# Side-chain replacements in a nanobody against a Listeria N-acetyltransferase

The target is an N-acetyltransferase from Listeria: MVSIQKLTKDNFHETAKLEVHPHQKTFVAENWYSIIEASFEETYHSLVIYADNMPVGYAMYGMDTDDGEFWLVRFMTGKEHQGKGYGGDALEQIIEIVKNLPEKPARLRLSYEPDNTVAEKFYAKYGFEKTGEIIDGEAVADLWFKR

The starting nanobody, numbered sequentially along its chain, is: EVQLVESGGGLVQPGGSLRLSCAASGFLLIFLNMSWVRQAPGKGLEWIGRINGYGNTFYNPSLKSLVTISRDNSKNTLYLQMNSLRAEDTATYYCARGRGVFQSGSERGSLDFAYWGQGTTVTVSS

The predicted pose of the binder on its target:
Amino acid sequence: MVSIQKLTKDNFHETAKLEVHPHQKTFVAENWYSIIEASFEETYHSLVIYADNMPVGYAMYGMDTDDGEFWLVRFMTGKEHQGKGYGGDALEQIIEIVKNLPEKPARLRLSYEPDNTVAEKFYAKYGFEKTGEIIDGEAVADLWFKR
Amino acid sequence: EVQLVESGGGLVQPGGSLRLSCAASGFLLIFLNMSWVRQAPGKGLEWIGRINGYGNTFYNPSLKSLVTISRDNSKNTLYLQMNSLRAEDTATYYCARGRGVFQSGSERGSLDFAYWGQGTTVTVSS
């Protein structure tokens, strides 16, 4: 059973150890780096993806102060835990978390390398649509919330 | 007030070296993707390279052997070291700020930035 929890002193160590496959490392920052980044960015929030009682992934969402929009900044599952549906279950729950924030954002934004077809197909399954923008070398996709 | 101010341009002889600086204010460089871009007279913009918030550098393949991007977080300053300069390297050089929400690990260049410096002009001539 997938659940989403905040990052805490009790779960950060196991979460920071999670790594993607070597060929995926060009697409996502290491978790320890993202955790440190979130400690300096007040609008960034670290989340831990659990399968039952075990951390299996990491996510971070935040408000970009340049555009005032909420972004899924980081999203990964550990290499030993991929291919088990955890990512999809986690993404659905994270979308709901962001949709229900007090700020009531109109959309959730994300980006990925343009040649990362696995990510493109994955996010499209959950309603993210490419905007056509290429910003900082990455393709941008939006999920507009219905309210 | 986000500001980027390039400096260090000027006249340099062919084969020479030059280090450009980009002083940032109103934000911290740490954790941000920062790029260098240049524009030769009468030409379009050319992306030179990027340093990401993780500290990794990525370069335009045609310039990779000639340039090095670095930063000094204590001075909030981005650098572009250029070596073996040629007449075709005559251009205005800009630094530009990316967004922290991107995980760019690609050598793919981008010219779509929210904040740009004024530029510093490098002339390579005898």
């Amino acid at each position: 059973m997938v659940s989403i929890q905040k990052l805490t002193k009790d779960n950060f160590h196991e979460t920071a150890k999670l790594e993607v496959h070597p060929h995926q490392k060009t697409f996502v920052a290491e978790n320890w780096y993202s955790i440190i980044e979130a400690s300096f960015e007040e609008t960034y929030h670290s989340l831990v993806i659990y399968a039952d009682n075990m951390p299996v992934g990491y996510a971070m969402y935040g408000m970009d102060t340049d555009d005032g929009e909420f972004w899924l900044v980081r999203f990964m599952t550990g290499k030993e835990h991929q291919g088990k549906g955890y990512g999809g279950d986690a993404l659905e729950q994270i979308i709901e978390i962001v949709k229900n924030l007090p700020e009531k954002p109109a959309r959730l934004r994300l980006s990925y390398e343009p040649d990362n077809t696995v990510a493109e197909k994955f996010y499209a399954k959950y309603g993210f649509e490419k905007t056509g923008e290429i910003i900082d070398g990455e393709a941008v996709a939006d999920l507009w919330f219905k309210r | 007030e986000v500001q980027l101010v390039e400096s260090g341009g000027g006249l340099v002889q062919p084969g020479g070296s030059l280090r450009l600086s980009c002083a940032a204010s109103g934000f911290l460089l740490i954790f941000l993707n920062m790029s260098w871009v240049r524009q030769a007279p009468g030409k379009g913009l050319e992306w030179i390279g990027r340093i990401n918030g993780y500290g990794n550098t990525f370069y335009n393949p045609s310039l990779k052997s000639l340039v090095t991007i670095s930063r000094d977080n204590s001075k909030n300053t981005l650098y572009l070291q250029m070596n073996s300069l040629r007449a075709e390297d005559t251009a205005t050089y800009y630094c530009a700020r990316g967004r922290g929400v991107f995980q760019s690990g690609s050598e793919r260049g981008s010219l779509d930035f929210a904040y740009w410096g004024q530029g510093t002009t490098v002339t390579v001539s005898s």

Every structure and every change in binding described here is computed, not measured.

## CDR3 and its neighbours

What does F102→I do in CDR3, where the phenylalanine lies against target W71, S111, I135, D136, E138 and V140? Computed binding goes up sharply, and this variant becomes the running best. Isoleucine keeps all those partners except V140, while binder N33 and R50 now reach target D136. The smaller side chain may let this version of the loop and its neighbours settle differently.

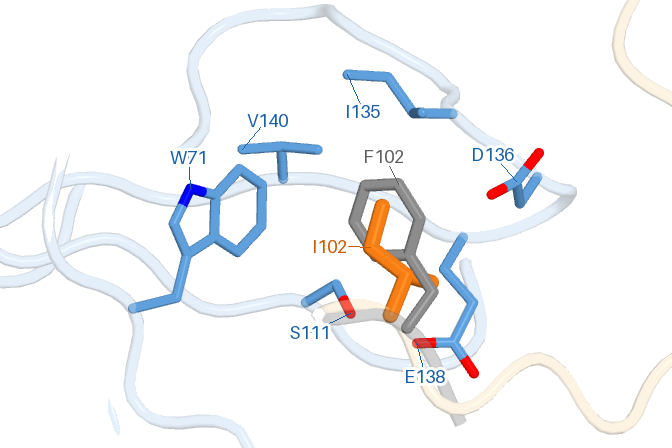
F102→I beside target W71, I135 and V140, with the old side chain gray, the new one orange and target residues blue. Only one of the repeated predictions is pictured each time, with dashes for its possible hydrogen bonds; the text follows the consensus of the predictions, so the two can differ.

How does R50→M + R97→E + V101→W fare? Binder R50 hydrogen-bonds to the target's D136 backbone, R97 forms a salt bridge with target D66, and V101 rests on target Y44, D64, W71 and V73. The variant is a far poorer predicted binder and cannot be placed reliably. Lost positive charge near acidic residues and the bulk of tryptophan are both plausible causes.

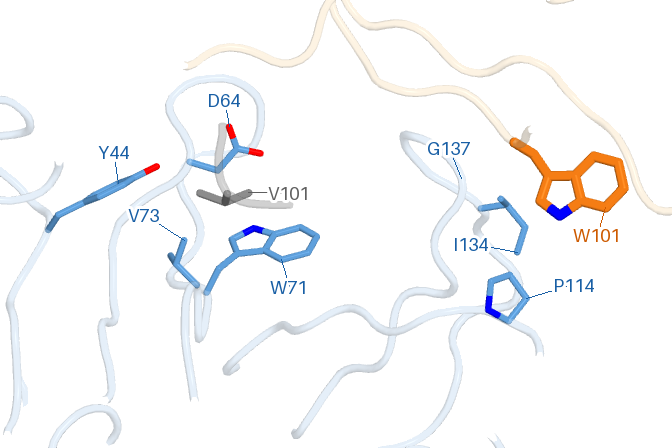
V101→W laid onto the earlier pose, with target Y44, D64, W71 and V73.

What follows from S110→D, at a serine that hydrogen-bonds to the backbone of target I134 and D136? The replacement is predicted to stabilize the complex and is carried forward. Binder D110 lies along target I134, I135 and D136 and bonds to the backbone of D136 and G137. This fit apparently outweighs having a negative charge near target D136.

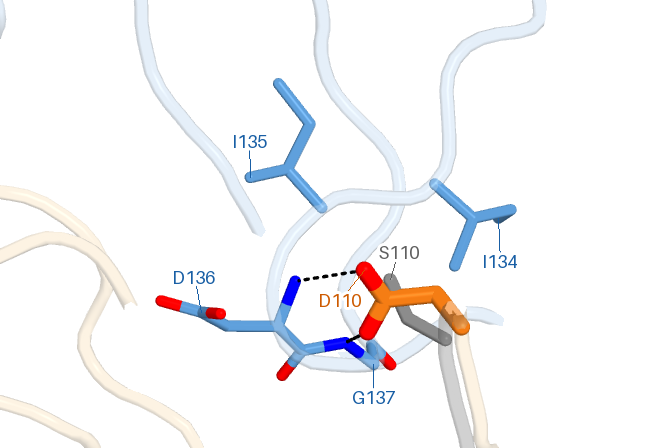
S110→D beside target I134, I135, D136 and G137.

## The loop facing target Y44, W71 and E138

What happens with V101→P + I102→F + R108→V? Binder V101 and I102 both touch target W71, and R108 leans on target I134 and G137. Computed binding goes down steeply. The nanobody shifts, all three positions lose most or all of their contact, and binder R99 gives up salt bridges to target D64, D66 and D67. This round cannot assign the shift to any one replacement.

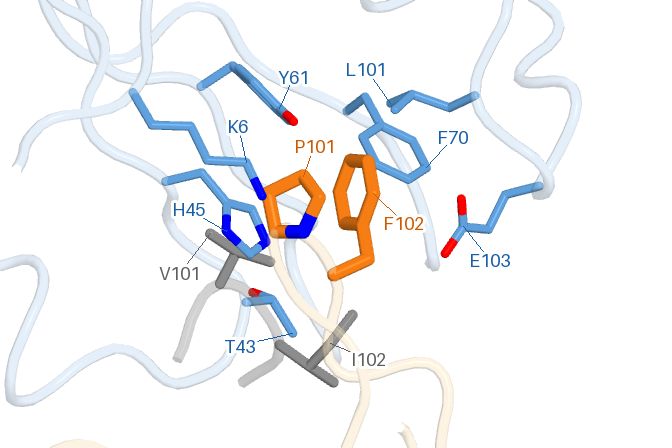
I102→F and V101→P, with the old binder laid onto the new pose near target T43, H45, Y61 and F70.

How does the complex respond to G53→I + G98→R + I102→Y? The backbone of binder G53 bonds to target Y33, G98 grazes target D66 and D136, and I102 sits against target W71 and I135. The set is predicted to destabilize it greatly, leaving no dependable binding geometry. Large side chains in place of glycines may crowd the loops, though the tyrosine could also contribute.

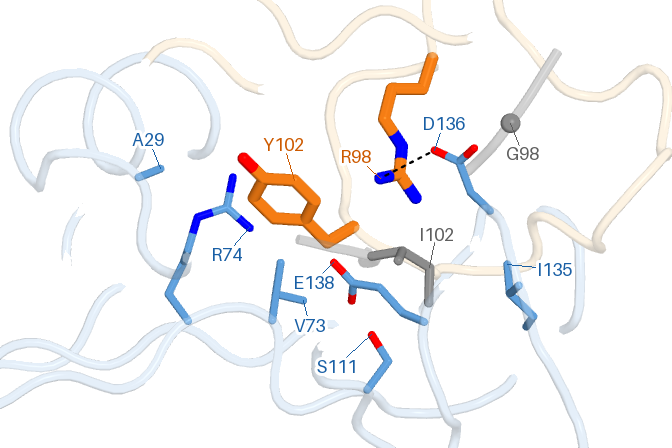
I102→Y and G98→R with target V73, R74, S111, I135 and D136.

What about R97→A + G98→A + G100→P? Binder R97 pairs with target D66, while the glycines only brush the target, G98 at D66 and D136, and G100 around Y44 and V73. This is a much poorer predicted binder, with an uncertain position on the target. Alanine cannot form the salt bridge, and replacing both glycines may restrict how CDR3 bends.

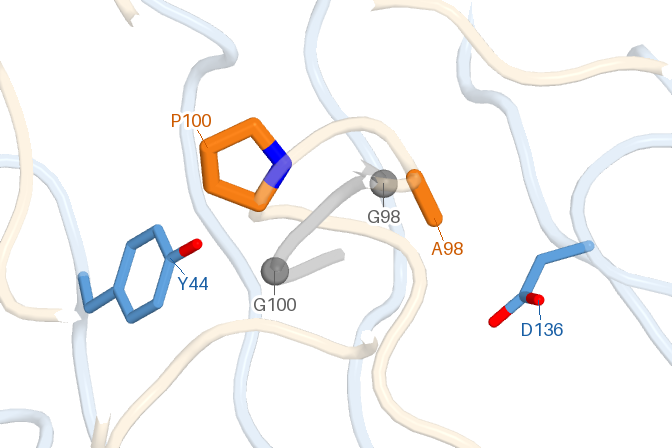
G100→P and G98→A with target Y44 and D136.

Where does Y54→G + V101→P + G105→S lead? Binder Y54 covers target A29 and Y33, V101 meets the patch around target W71, and the G105 backbone bonds to target E138. Computed binding falls a long way. G54 hardly reaches target Y33, P101 loses target Y44, and S105 bonds to target T26 and E113 instead. Losing the aromatic ring and rearranging the loop's bonds may both be costly.

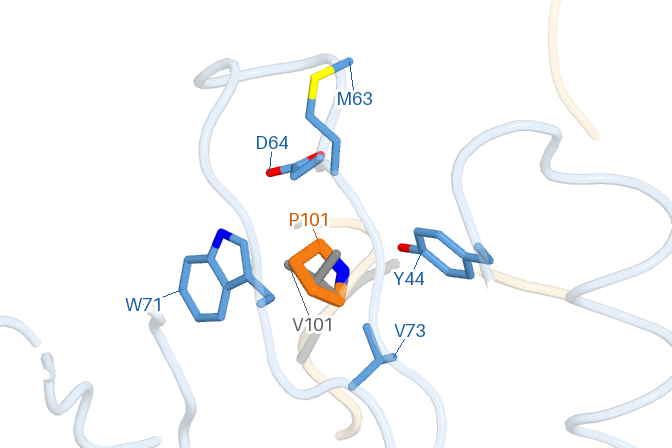
V101→P with target Y44, D64, W71 and V73.

What does G105→F do alone, at the glycine whose backbone bonds to target E138? It is predicted to destabilize the complex severely, and no trustworthy placement emerges. The loop may need glycine's small size or backbone freedom here.

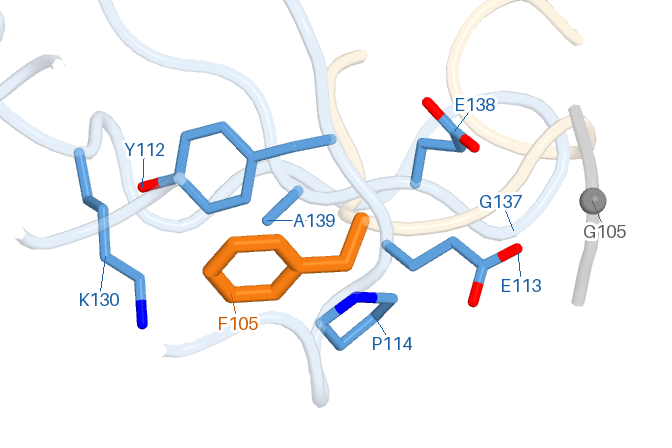
G105→F laid onto the earlier pose, near target E113, P114, G137 and E138.

How does V101→P + I102→F + D112→N compare? Binder V101 and I102 adjoin target W71, and D112 only skims target I134 and I135. The variant is a better predicted binder and becomes the running best. The P101 backbone bonds to target Y44, F102 keeps isoleucine's partners, and N112 bonds to the target's I134 backbone. Binder G100 gains a backbone bond to target D136, although R99 loses salt bridges to target D64 and D66.

The same proline and phenylalanine fared badly alongside R108→V. Keeping R108, gaining N112, or both therefore seems to matter.

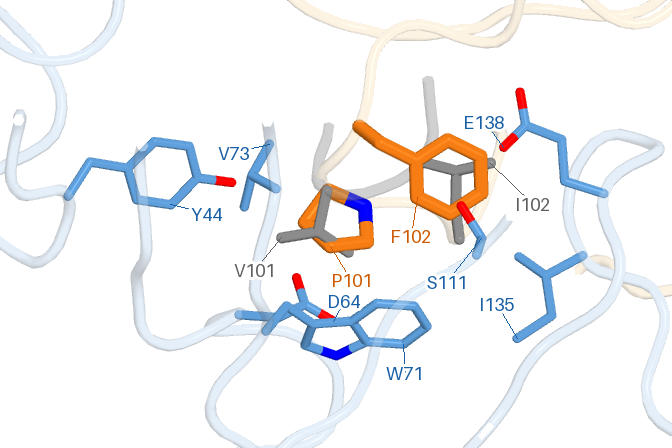
I102→F and V101→P with target Y44, D64, W71, I135 and E138.

## Around target D136 and Y33

What comes of S104→N, where the serine touches target D136 and bonds to its backbone? Computed binding drops sharply. Asparagine turns to target F27, and binder S106 loses its hydrogen bonds to target E113. The longer side chain may draw this stretch of the loop away from its earlier partners.

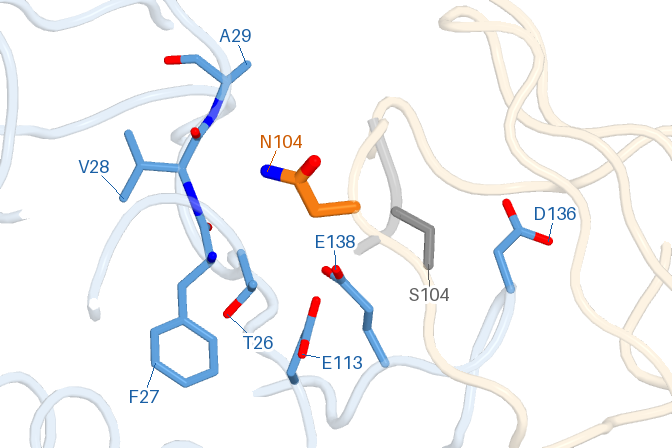
S104→N with target F27, E113, D136 and E138.

What is the effect of Y54→T + R97→H + R108→Y? Binder Y54 lies on target A29 and Y33, R97 pairs with target D66, and R108 spans target P114, I134 and G137. The result is a far poorer predicted binder whose placement is unresolved. Threonine offers less surface than tyrosine and histidine is mostly uncharged, so several separate contacts may weaken together.

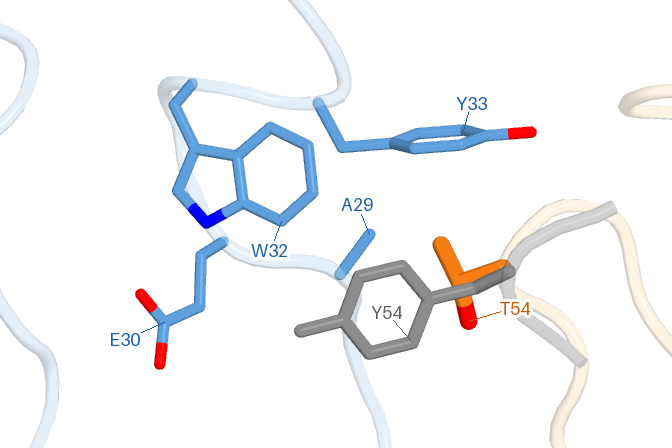
Y54→T laid onto the earlier pose, with target A29, E30, W32 and Y33.

What does N33→S do in CDR1, where the asparagine touches and hydrogen-bonds to target D136? The replacement is predicted to destabilize the complex strongly. Serine makes only glancing contact with that aspartate, and the bonds from binder P101 to target Y44 and from G105 to target E138 disappear. Though still polar, serine is probably too short to do the same job.

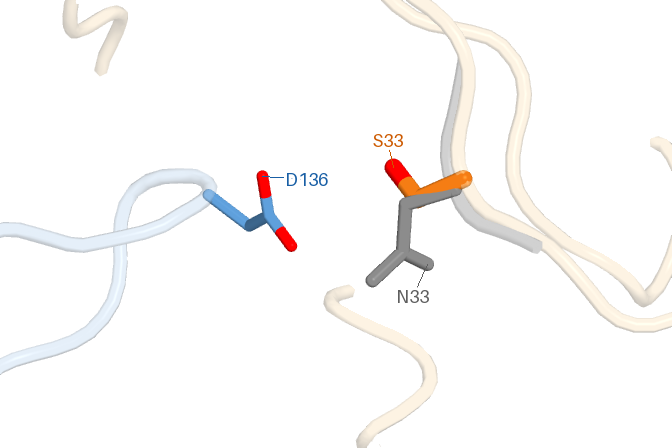
N33→S beside target D136.

## The middle of CDR3 and the surrounding contacts

How does G105→L fare, given the glycine's backbone bond to target E138? Computed binding goes down. Leucine settles against target T26, F27 and V28, while binder R99 and G100 lose their backbone bonds to target D136. The new packing seems a poor exchange for the loop's earlier hydrogen bonds.

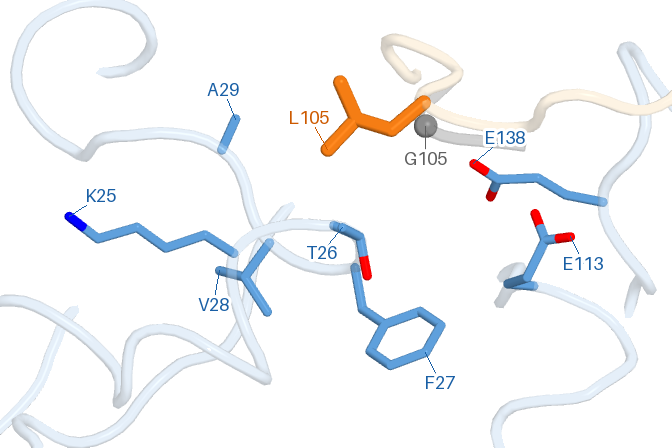
G105→L with target T26, F27, V28 and E138.

What happens under F102→R + G105→Y + N112→D? Binder F102 sits among target W71, S111 and I135, G105 bonds to target E138, and N112 bonds to the target's I134 backbone. A much poorer predicted binder results. R102 forms a salt bridge with target E138 but approaches the like charge of target R74. Y105 touches target T26, and D112 loses the backbone bond. Any of these changes could offset the new salt bridge.

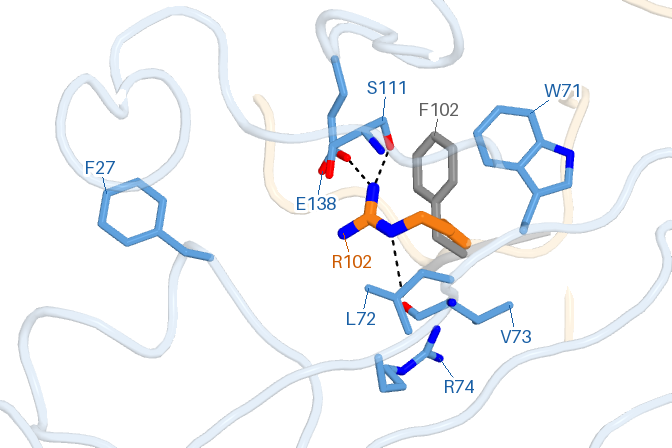
F102→R with target V73, R74, S111 and E138.

Which way does R97→H + P101→Y + D110→N move the prediction? Binder R97 pairs with target D66, P101 contacts target Y44, D64 and W71, and D110 follows target I134 through G137. Computed binding goes far down, with no reliable arrangement of the complex. A weakened salt bridge or crowding at binder position 101 is plausible, but there are no contacts to confirm either.

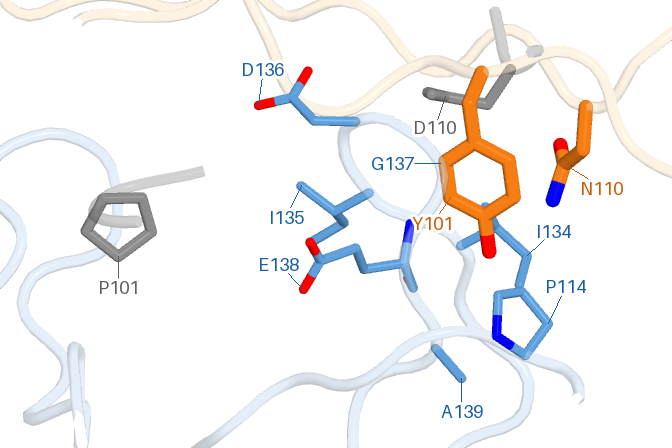
P101→Y and D110→N laid onto the earlier pose, with target I134, I135, D136 and G137.

What does Y54→N + R99→H + P101→I bring? Binder Y54 touches target A29 and Y33, while the backbones of R99 and P101 bond to target D136 and Y44, respectively. The combination is predicted to destabilize the complex greatly. N54 still meets target Y33, H99 rests on target I135, and I101 keeps target D64 and W71 but not the Y44 bond. Binder positions 99, 100 and 102 all lose contacts with target D136, which may explain the decline.

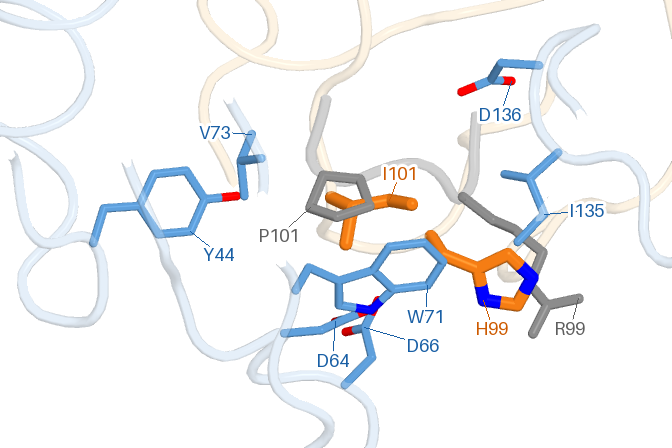
P101→I and R99→H with target Y44, D64, W71, I135 and D136.

How does F31→G + R50→K + F102→Y turn out? Binder F31 lies on the target's helical Y33, E37 and F40, R50 bonds to the target's D136 backbone, and F102 nestles by target W71 and I135. It is a far poorer predicted binder, without a credible docked position. Glycine removes the ring that covers the helix, and lysine may not reproduce arginine's bonding geometry.

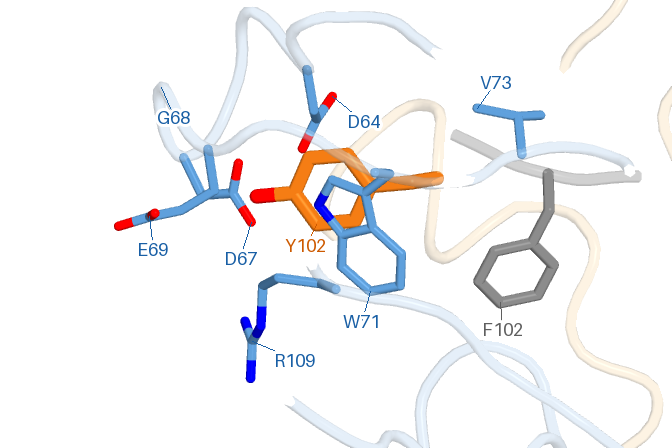
F102→Y laid onto the earlier pose, with target D64, W71, V73 and R109.

What does F102→Y do by itself, where phenylalanine touches target W71, S111, I135, D136 and E138? Computed binding goes down. Tyrosine bonds to the target's I135 backbone but no longer packs against I135 or D136, and binder G105 and N112 lose their hydrogen bonds to the target. Accommodating the hydroxyl probably nudges the loop. The previous round's larger fall suggests that F31→G, R50→K or both added harm.

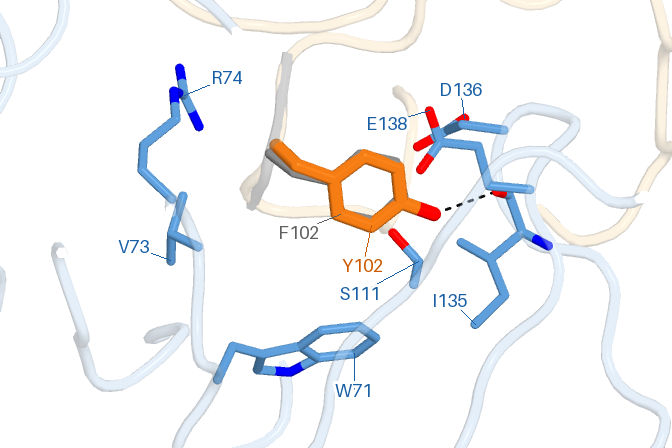
F102→Y with target W71, S111, I135, D136 and E138.

## The whole interface

The best design overall carries V101→P + S110→D + D112→N, with phenylalanine back at position 102, and is a far better predicted binder than the start.

Its sequence is: EVQLVESGGGLVQPGGSLRLSCAASGFLLIFLNMSWVRQAPGKGLEWIGRINGYGNTFYNPSLKSLVTISRDNSKNTLYLQMNSLRAEDTATYYCARGRGPFQSGSERGDLNFAYWGQGTTVTVSS

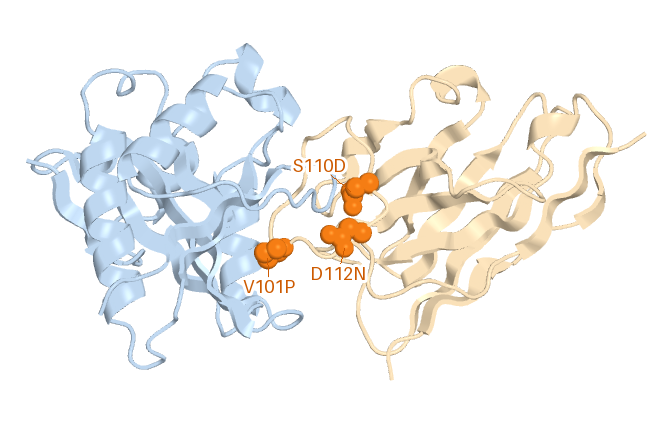
The final complex, with the target pale blue, the binder pale orange and the side chains that differ from the start as orange spheres.

The predictions favor a binder that surrounds the target's I134–E138 loop, especially D136, with hydrogen bonds and close packing. Binder N33, R50, S104, D110 and N112 take part, along with the backbones of R99, G100 and G105. Single replacements give the clearest support to asparagine at 33, serine at 104, glycine at 105 and aspartate at 110.

Beside target W71, the predictions favor a compact proline or valine at binder position 101 and a nonpolar residue at 102, where the choice between isoleucine and phenylalanine appears to depend on the rest of the loop. They also favor keeping aromatic F31 and Y54 against target Y33, positive R97 opposite target D66, and R108 across target P114 and I134, although these were changed only in combinations.

The replacements to avoid, by these predictions, are bulk at binder position 105, tyrosine at 102, a shorter side chain at 33 and a longer one at 104. Large aromatics at 101, arginine at 102 and loss of the glycines at 53, 98 and 100 also look unfavorable, on the weaker evidence of combined replacements.